The target is a bacterial gamma-glutamylcyclotransferase family protein.

Target sequence: MKELVFVYGSLRRGQSHHPLLRHAKYLGAHKTEPCYTMFGMGPFPAITDGGSTAIIGEVFAVDGRTLSRLDEFEDCPAEYFRRRIVTPFGKAWVYVYRYAPKAAVIPTGDWCDR

Starting minibinder sequence: DDDDDDEATIEAAVRSLLDYVRRLGYDRVLRAVDPEDLLETIRAAGVPLDPDDAAWNVVRHVNVAVHAYVPRLSPEDARELRRAQSVFKHEALR

Structure prediction before any mutation:
Amino acid sequence: MKELVFVYGSLRRGQSHHPLLRHAKYLGAHKTEPCYTMFGMGPFPAITDGGSTAIIGEVFAVDGRTLSRLDEFEDCPAEYFRRRIVTPFGKAWVYVYRYAPKAAVIPTGDWCDR
Amino acid sequence: DDDDDDEATIEAAVRSLLDYVRRLGYDRVLRAVDPEDLLETIRAAGVPLDPDDAAWNVVRHVNVAVHAYVPRLSPEDARELRRAQSVFKHEALR
Repeated sequence: MKELVFVYGSLRRGQSHHPLLRHAKYLGAHKTEPCYTMFGMGPFPAITDGGSTAIIGEVFAVDGRTLSRLDEFEDCPAEYFRRRIVTPFGKAWVYVYRYAPKAAVIPTGDWCDR
Repeated sequence: DDDDDDEATIEAAVRSLLDYVRRLGYDRVLRAVDPEDLLETIRAAGVPLDPDDAAWNVVRHVNVAVHAYVPRLSPEDARELRRAQSVFKHEALR
């Protein structure tokens, strides 16, 4: 029972909240199709649908408990929703912000090289 | 009993959220939020608590608090409360 999750912000390796994935298996890096916008929300980013930015991130295999914790962390489905995207590792969940944030755009799409 | 401990946990979550809203400078939101009404709302939601996971229990109550208050706020105040929610959760789980 494993799900794949694509993470692009504070959950990435070396980032502040990566320990939430401490039991997950890292599969590799991935760059999405260029159909998002990334915003800096302060100490973390959010992405929204729409725009022309490819998002840089990492794919992990997670168990059901970890996915449930990620949903709570992201306040899904109220604040973020998740949907599947295709990656070289299989279909992975990505958290997408429901609202239009009043925040600076990160045009690189890469939280770790912003 | 467990009910008294649950009440203390709920109160701690409310106080923590309001403290983060204050520290982030969202004073309009603070004036719109009544702590006692927020406590009653969270209490009525009946969020299951994991006794081994205190930080996550706080996160769950903050989520409930935000869900309850967002519909009562202007769109702009709701947006600010959600930003505070996200910052709070990132700091609480560091």

All structures and binding changes described here are computer predictions, not measurements.

In the first trial, p.Glu76Met and p.Leu93Gln make computed binding go down. The binder's Leu93 rests against target Phe73, while its Glu76 has no stable contact. The variant cannot be placed reliably on the target. A polar glutamine may be a poor substitute for leucine beside an aromatic ring, though the methionine could also contribute. The starting design remains the running best.

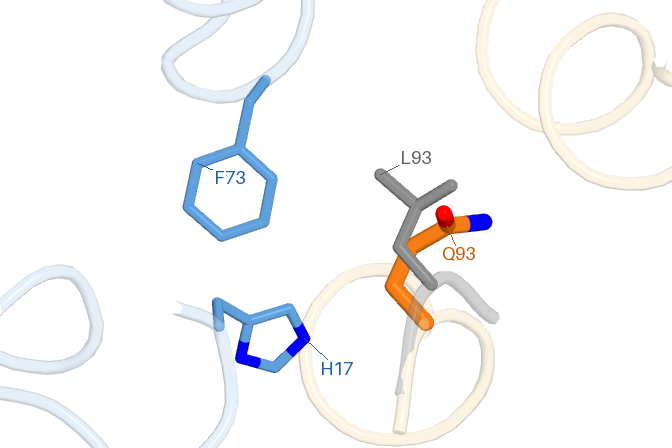
Binder p.Leu93Gln near target His17 and Phe73, with the old side chain gray, the new one orange and target residues blue. Each close-up shows one of several predicted models, with close polar atoms joined by dashes; the text follows the consensus of the predictions, so the two can differ.

The second trial, p.Arg79Asp with p.Ser86Tyr, leaves computed binding about level and is not kept. Aspartate ends the like-charge pairing of binder Arg79 with target Lys102, but only grazes the surface. Tyrosine gives up the serine's hydrogen bond to target Glu79 and lies against Phe44, Glu79 and Tyr80, while binder Arg82 gains a salt bridge to that glutamate. Gains and losses may cancel.

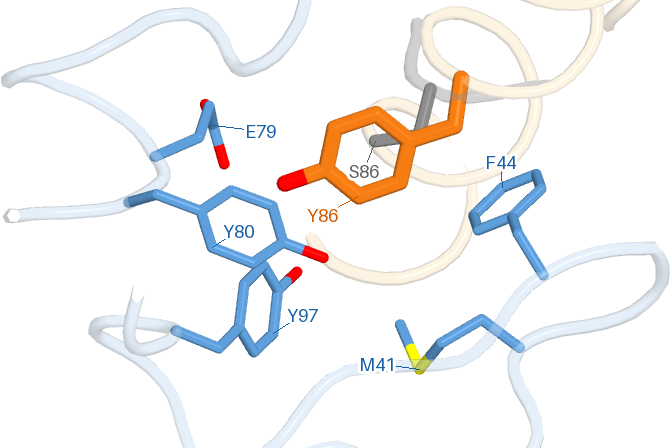
Binder p.Ser86Tyr among target Met41, Phe44, Glu79, Tyr80 and Tyr97.

With p.Arg82His and p.Glu91Asp, the third trial ranks about the same, and the running best stands. Histidine loses the arginine's salt bridge to target Asp75, but keeps contact with Tyr99 and adds Glu79. Binder Arg79 shifts from target Lys102 to Tyr99, and position 91 has no lasting contact in either form. The lost salt bridge seems dispensable here.

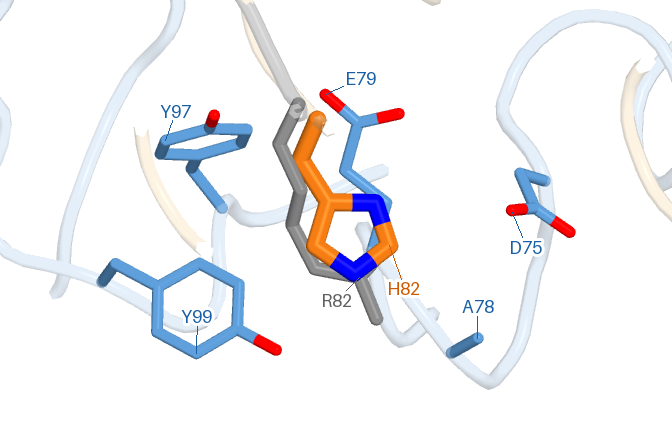
Binder p.Arg82His with target Asp75, Ala78, Glu79, Tyr97 and Tyr99.

The fourth trial combines p.Arg82Lys and p.Ser86Trp, which are predicted to destabilize the complex greatly. No dependable arrangement emerges to show what becomes of the contacts with target Asp75, Tyr99, Phe44 and Glu79. Lysine preserves the charge at binder position 82, so suspicion falls on tryptophan, whose double ring may not fit where tyrosine does. Neither replacement is tested alone.

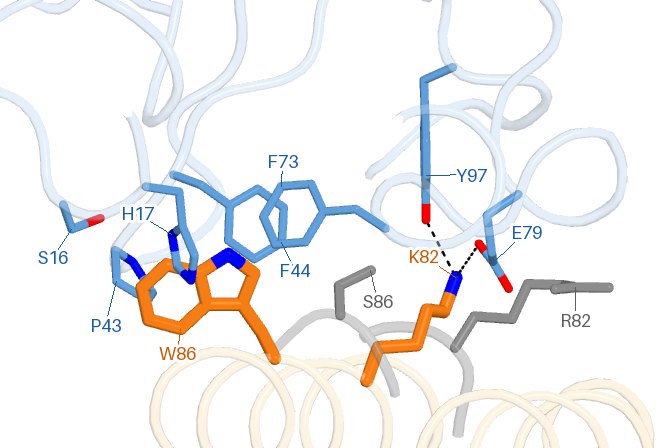
Binder p.Ser86Trp and p.Arg82Lys with target residues including Phe44, Phe73, Glu79 and Tyr97.

Computed binding falls steeply in the fifth trial, p.Trp56Asp with p.Lys89Gln. Binder Trp56 covers target Leu20, Arg69, Glu72 and Phe73, and binder Lys89 hydrogen-bonds to the Phe73 backbone and pairs with Glu79. The variant's position is uncertain. Aspartate cannot supply a broad nonpolar face and glutamine cannot form a salt bridge, so either change could be responsible.

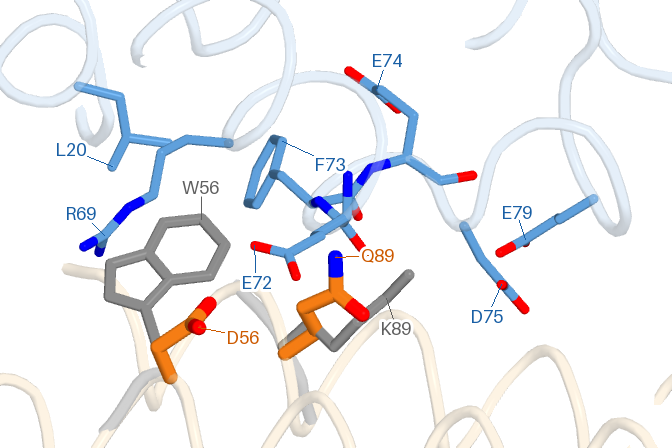
Binder p.Lys89Gln and p.Trp56Asp, laid onto the earlier design's pose, near target Leu20, Arg69, Glu72, Phe73 and Glu79.

In the sixth trial, p.Arg79Val and p.Lys89Glu rank far lower. Again there is no trustworthy model of the complex. Valine shortens the binder side chain beside target Lys102, something already tolerated with aspartate. The likelier cause is the charge reversal at binder position 89, which would push a carboxylate toward target Glu79 and the backbone oxygen of Phe73.

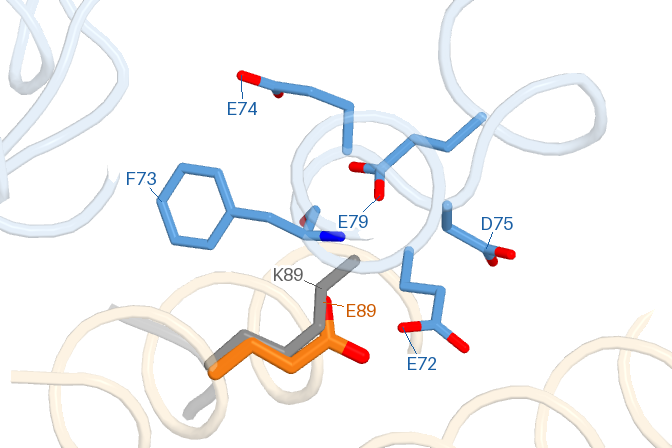
Binder p.Lys89Glu, laid onto the earlier design's pose, with target Glu72, Phe73, Glu74, Asp75 and Glu79.

The seventh trial, p.Arg83Ser with p.Arg94Gln, hardly alters computed binding. Both arginines are marginal, the first brushing target Lys102 and the second Ser16 and His17. Serine makes no regular contact, glutamine just reaches His17, and binder Asn63 loses its hydrogen bond to the target's Glu72 backbone. Neither arginine appears essential, but the starting design stays the running best.

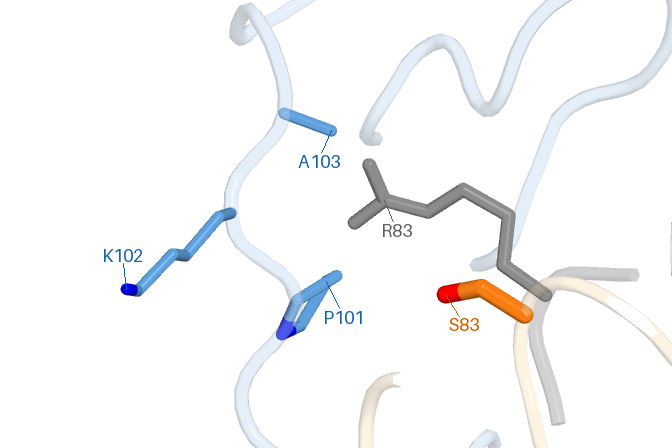
Binder p.Arg83Ser beside target Pro101, Lys102 and Ala103.

A large predicted destabilization follows p.Asp50Ala and p.Asp53Ser in the eighth trial. Both aspartates lie in a binder loop and form salt bridges with target Arg69, and the variant has no convincing placement. Removing both charges plausibly releases this edge of the interface, although the loop's own shape might also suffer.

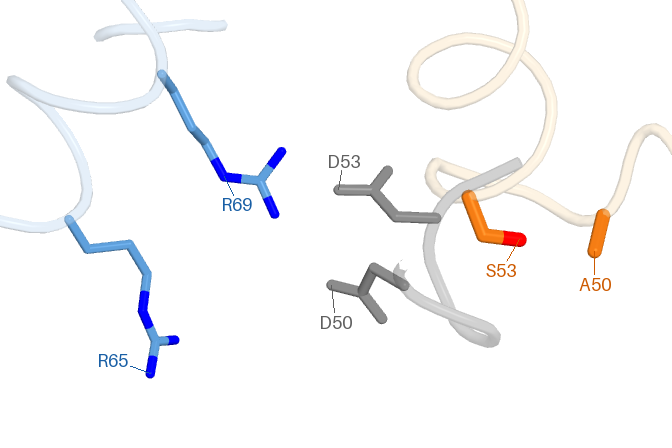
Binder p.Asp53Ser and p.Asp50Ala near target Arg65 and Arg69.

The ninth trial pairs p.Glu76Asp with p.Arg94Gln, and computed binding goes up. At the binder's C-terminus, Gln94 now settles against target Ser16, which arginine only skims. Position 76 has no persistent contact before or after. Because the same glutamine brings no gain in the seventh trial, the contacts do not fully explain the result. Both replacements enter the running best.

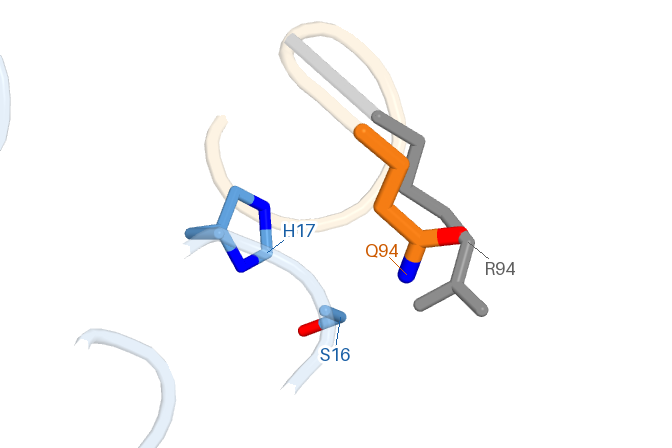
Binder p.Arg94Gln next to target Ser16 and His17.

The tenth trial, p.Asp53Glu with p.Ser86Thr, ranks lower and is set aside. Binder Asp53 only grazes target Arg69 in the running best, whereas the longer glutamate forms salt bridges with Arg65 and Arg69. Threonine stays on target Phe44, joined by binder Val87, but loses the hydrogen bond to Glu79. That loss may matter when no tyrosine ring compensates, as may threonine's poorer fit in a helix. Added salt bridges do not guarantee a predicted gain.

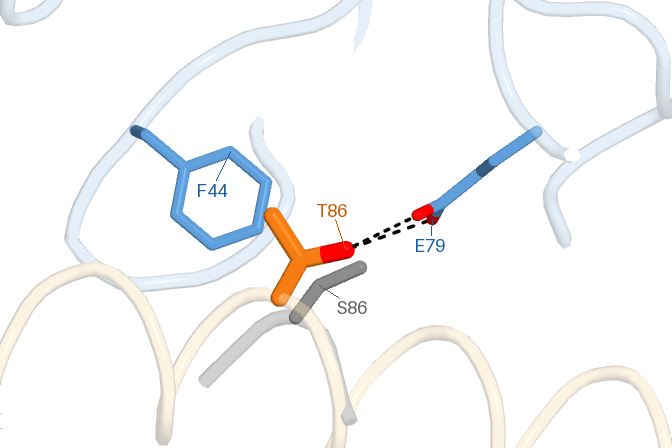
Binder p.Ser86Thr with target Phe44 and Glu79.

In the eleventh trial, p.Arg79Tyr and p.Arg83Trp are predicted to destabilize the complex. Tyrosine exchanges a like-charge contact with target Lys102 for a hydrogen bond to its backbone. Tryptophan leans on target Met41, as Arg83 does in the running best. These contacts look harmless and leave the decline unexplained.

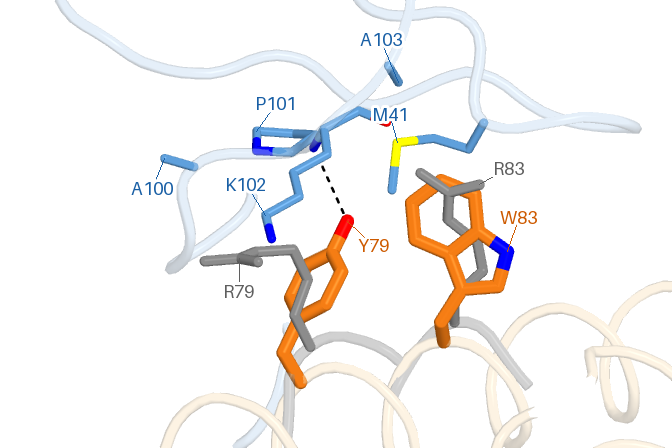
Binder p.Arg83Trp and p.Arg79Tyr with target Met41, Ala100, Pro101, Lys102 and Ala103.

Computed binding drops sharply with the twelfth trial's p.Asp50Trp and p.His90Asn. Binder Asp50 pairs with target Arg69, while binder His90 nestles among His17, Phe44 and Phe73 and hydrogen-bonds to His17 through the backbone. The variant yields no reliable structure of the complex. It lacks both a charge and a seemingly well-fitted ring, and their effects cannot be separated.

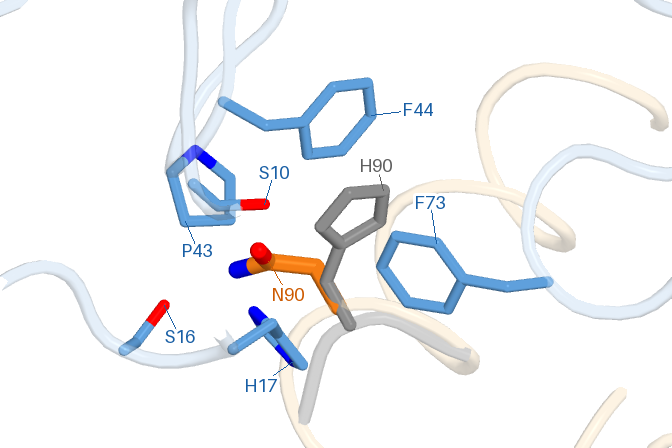
Binder p.His90Asn, laid onto the earlier design's pose, among target Ser10, Ser16, His17, Pro43, Phe44 and Phe73.

The thirteenth trial, p.His67Asn with p.Gln85Lys, ranks far higher. Asparagine keeps the histidine's hydrogen bond to target Asp75 while shedding its packing against Asp75 and Ala78. Lysine turns the glutamine's hydrogen bond to Asp75 into salt bridges with both Asp75 and Glu79. Binder Arg79 also gains contact with target Pro101, and binder Lys89 with Phe73. A positive charge between neighboring carboxylates is an appealing explanation, though the asparagine may share the credit. This becomes the running best.

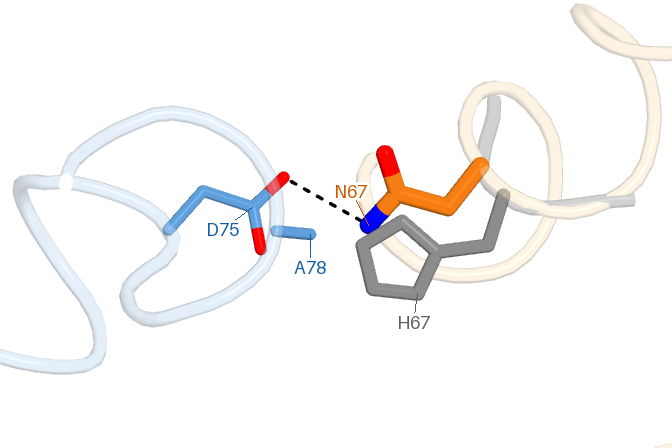
Binder p.His67Asn beside target Asp75 and Ala78.

In the fourteenth trial, p.Arg79Tyr and p.His90Tyr send computed binding far down. Binder Tyr79 adds contact with target Met41 and a hydrogen bond to the Lys102 backbone. Binder Tyr90 still touches target His17, but trades Ser10, Phe44 and Phe73 for Ser16 and Pro43. Binder Ser86 loses its bond to target Glu79, and Lys89 its packing on Phe73. New contacts with target Glu72 and Lys102 do not make up for this. The larger ring probably fits the histidine's aromatic niche badly, although Tyr79 also features in an earlier decline.

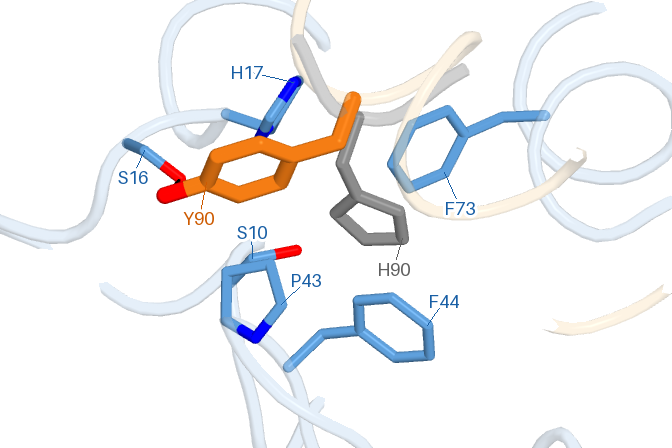
Binder p.His90Tyr with target Ser10, Ser16, His17, Pro43, Phe44 and Phe73.

Together, p.Asn63Gln and p.Arg83Tyr are predicted to stabilize the complex in the fifteenth trial. The longer glutamine stays against target Asp75 and reaches the Glu72 backbone with a hydrogen bond. Tyrosine replaces the arginine's bond to the target's Pro101 backbone with one to the Met41 backbone, and extends its packing from Met41 to Phe44. Binder Arg60 gains packing on target Glu72, while Arg79 leaves Pro101. Both new side chains seem well matched to their sites, and both are carried forward.

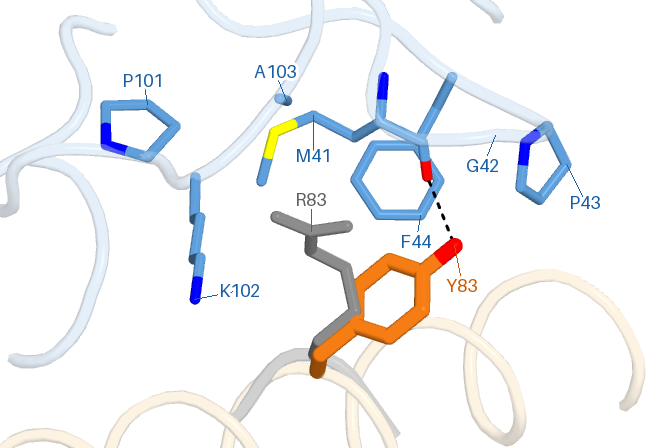
Binder p.Arg83Tyr with target residues including Met41, Phe44, Pro101 and Lys102.

The sixteenth trial, p.Arg60Lys with p.Arg79Trp, leaves the ranking essentially unchanged. Lysine keeps the salt bridge to target Glu72, without the packing, and remains near the like-charged Arg69. Tryptophan removes the like-charge pairing with target Lys102 and spreads over Met41, Tyr97, Pro101 and Lys102. Binder Asp76 pairs with that lysine, and binder Arg82 hydrogen-bonds to target Tyr99. The broader contact brings no net predicted benefit, so neither replacement is kept.

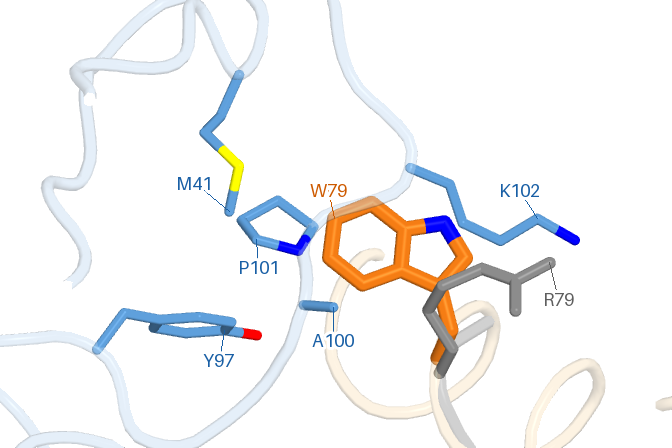
Binder p.Arg79Trp against target Met41, Tyr97, Ala100, Pro101 and Lys102.

The best design overall comes from the fifteenth trial. It carries p.Asn63Gln, p.His67Asn, p.Glu76Asp, p.Arg83Tyr, p.Gln85Lys and p.Arg94Gln, ranks far higher than the start, and has a confidently predicted interface.

Final sequence: DDDDDDEATIEAAVRSLLDYVRRLGYDRVLRAVDPEDLLETIRAAGVPLDPDDAAWNVVRHVQVAVNAYVPRLSPDDARELRYAKSVFKHEALQ

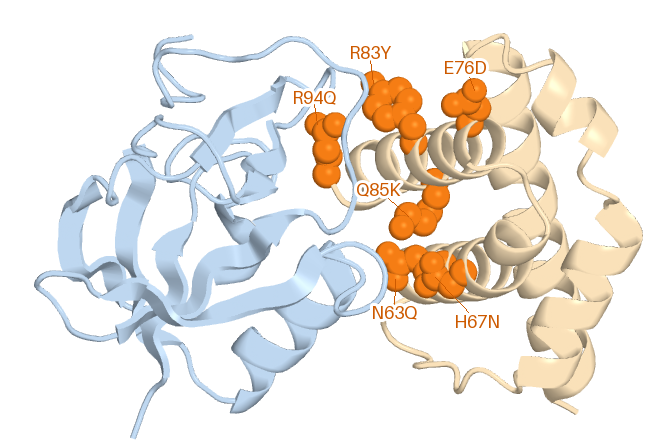
The whole final complex, with the target pale blue, the binder pale orange and side chains that differ from the start as orange spheres.

The predictions favor a binder whose fourth and fifth helices cover the target's aromatic residues and complement its acidic ones, though paired replacements leave individual contributions uncertain. Around target Phe73 and Phe44, they favor a broad ring at binder position 56, histidine at 90, leucine at 93, and tyrosine at 83, which also reaches Met41. Facing target Glu72, Asp75 and Glu79, they favor a positive charge at 60, lysines at 85 and 89, and hydrogen-bonding side chains in Gln63, Asn67 and Ser86. Binder Asp50 is worth keeping along with Asp53, since both variants lacking it rank far lower, even though neither shows a contact in the final model. Positions 79 and 82 appear more permissive.

The changes to avoid are those seen in lower-ranking variants: polar substitutes at binder positions 56 and 93, loss or reversal of the charge at 89, asparagine or tyrosine at 90, tryptophan or threonine at 86, tryptophan at 83 and tyrosine at 79.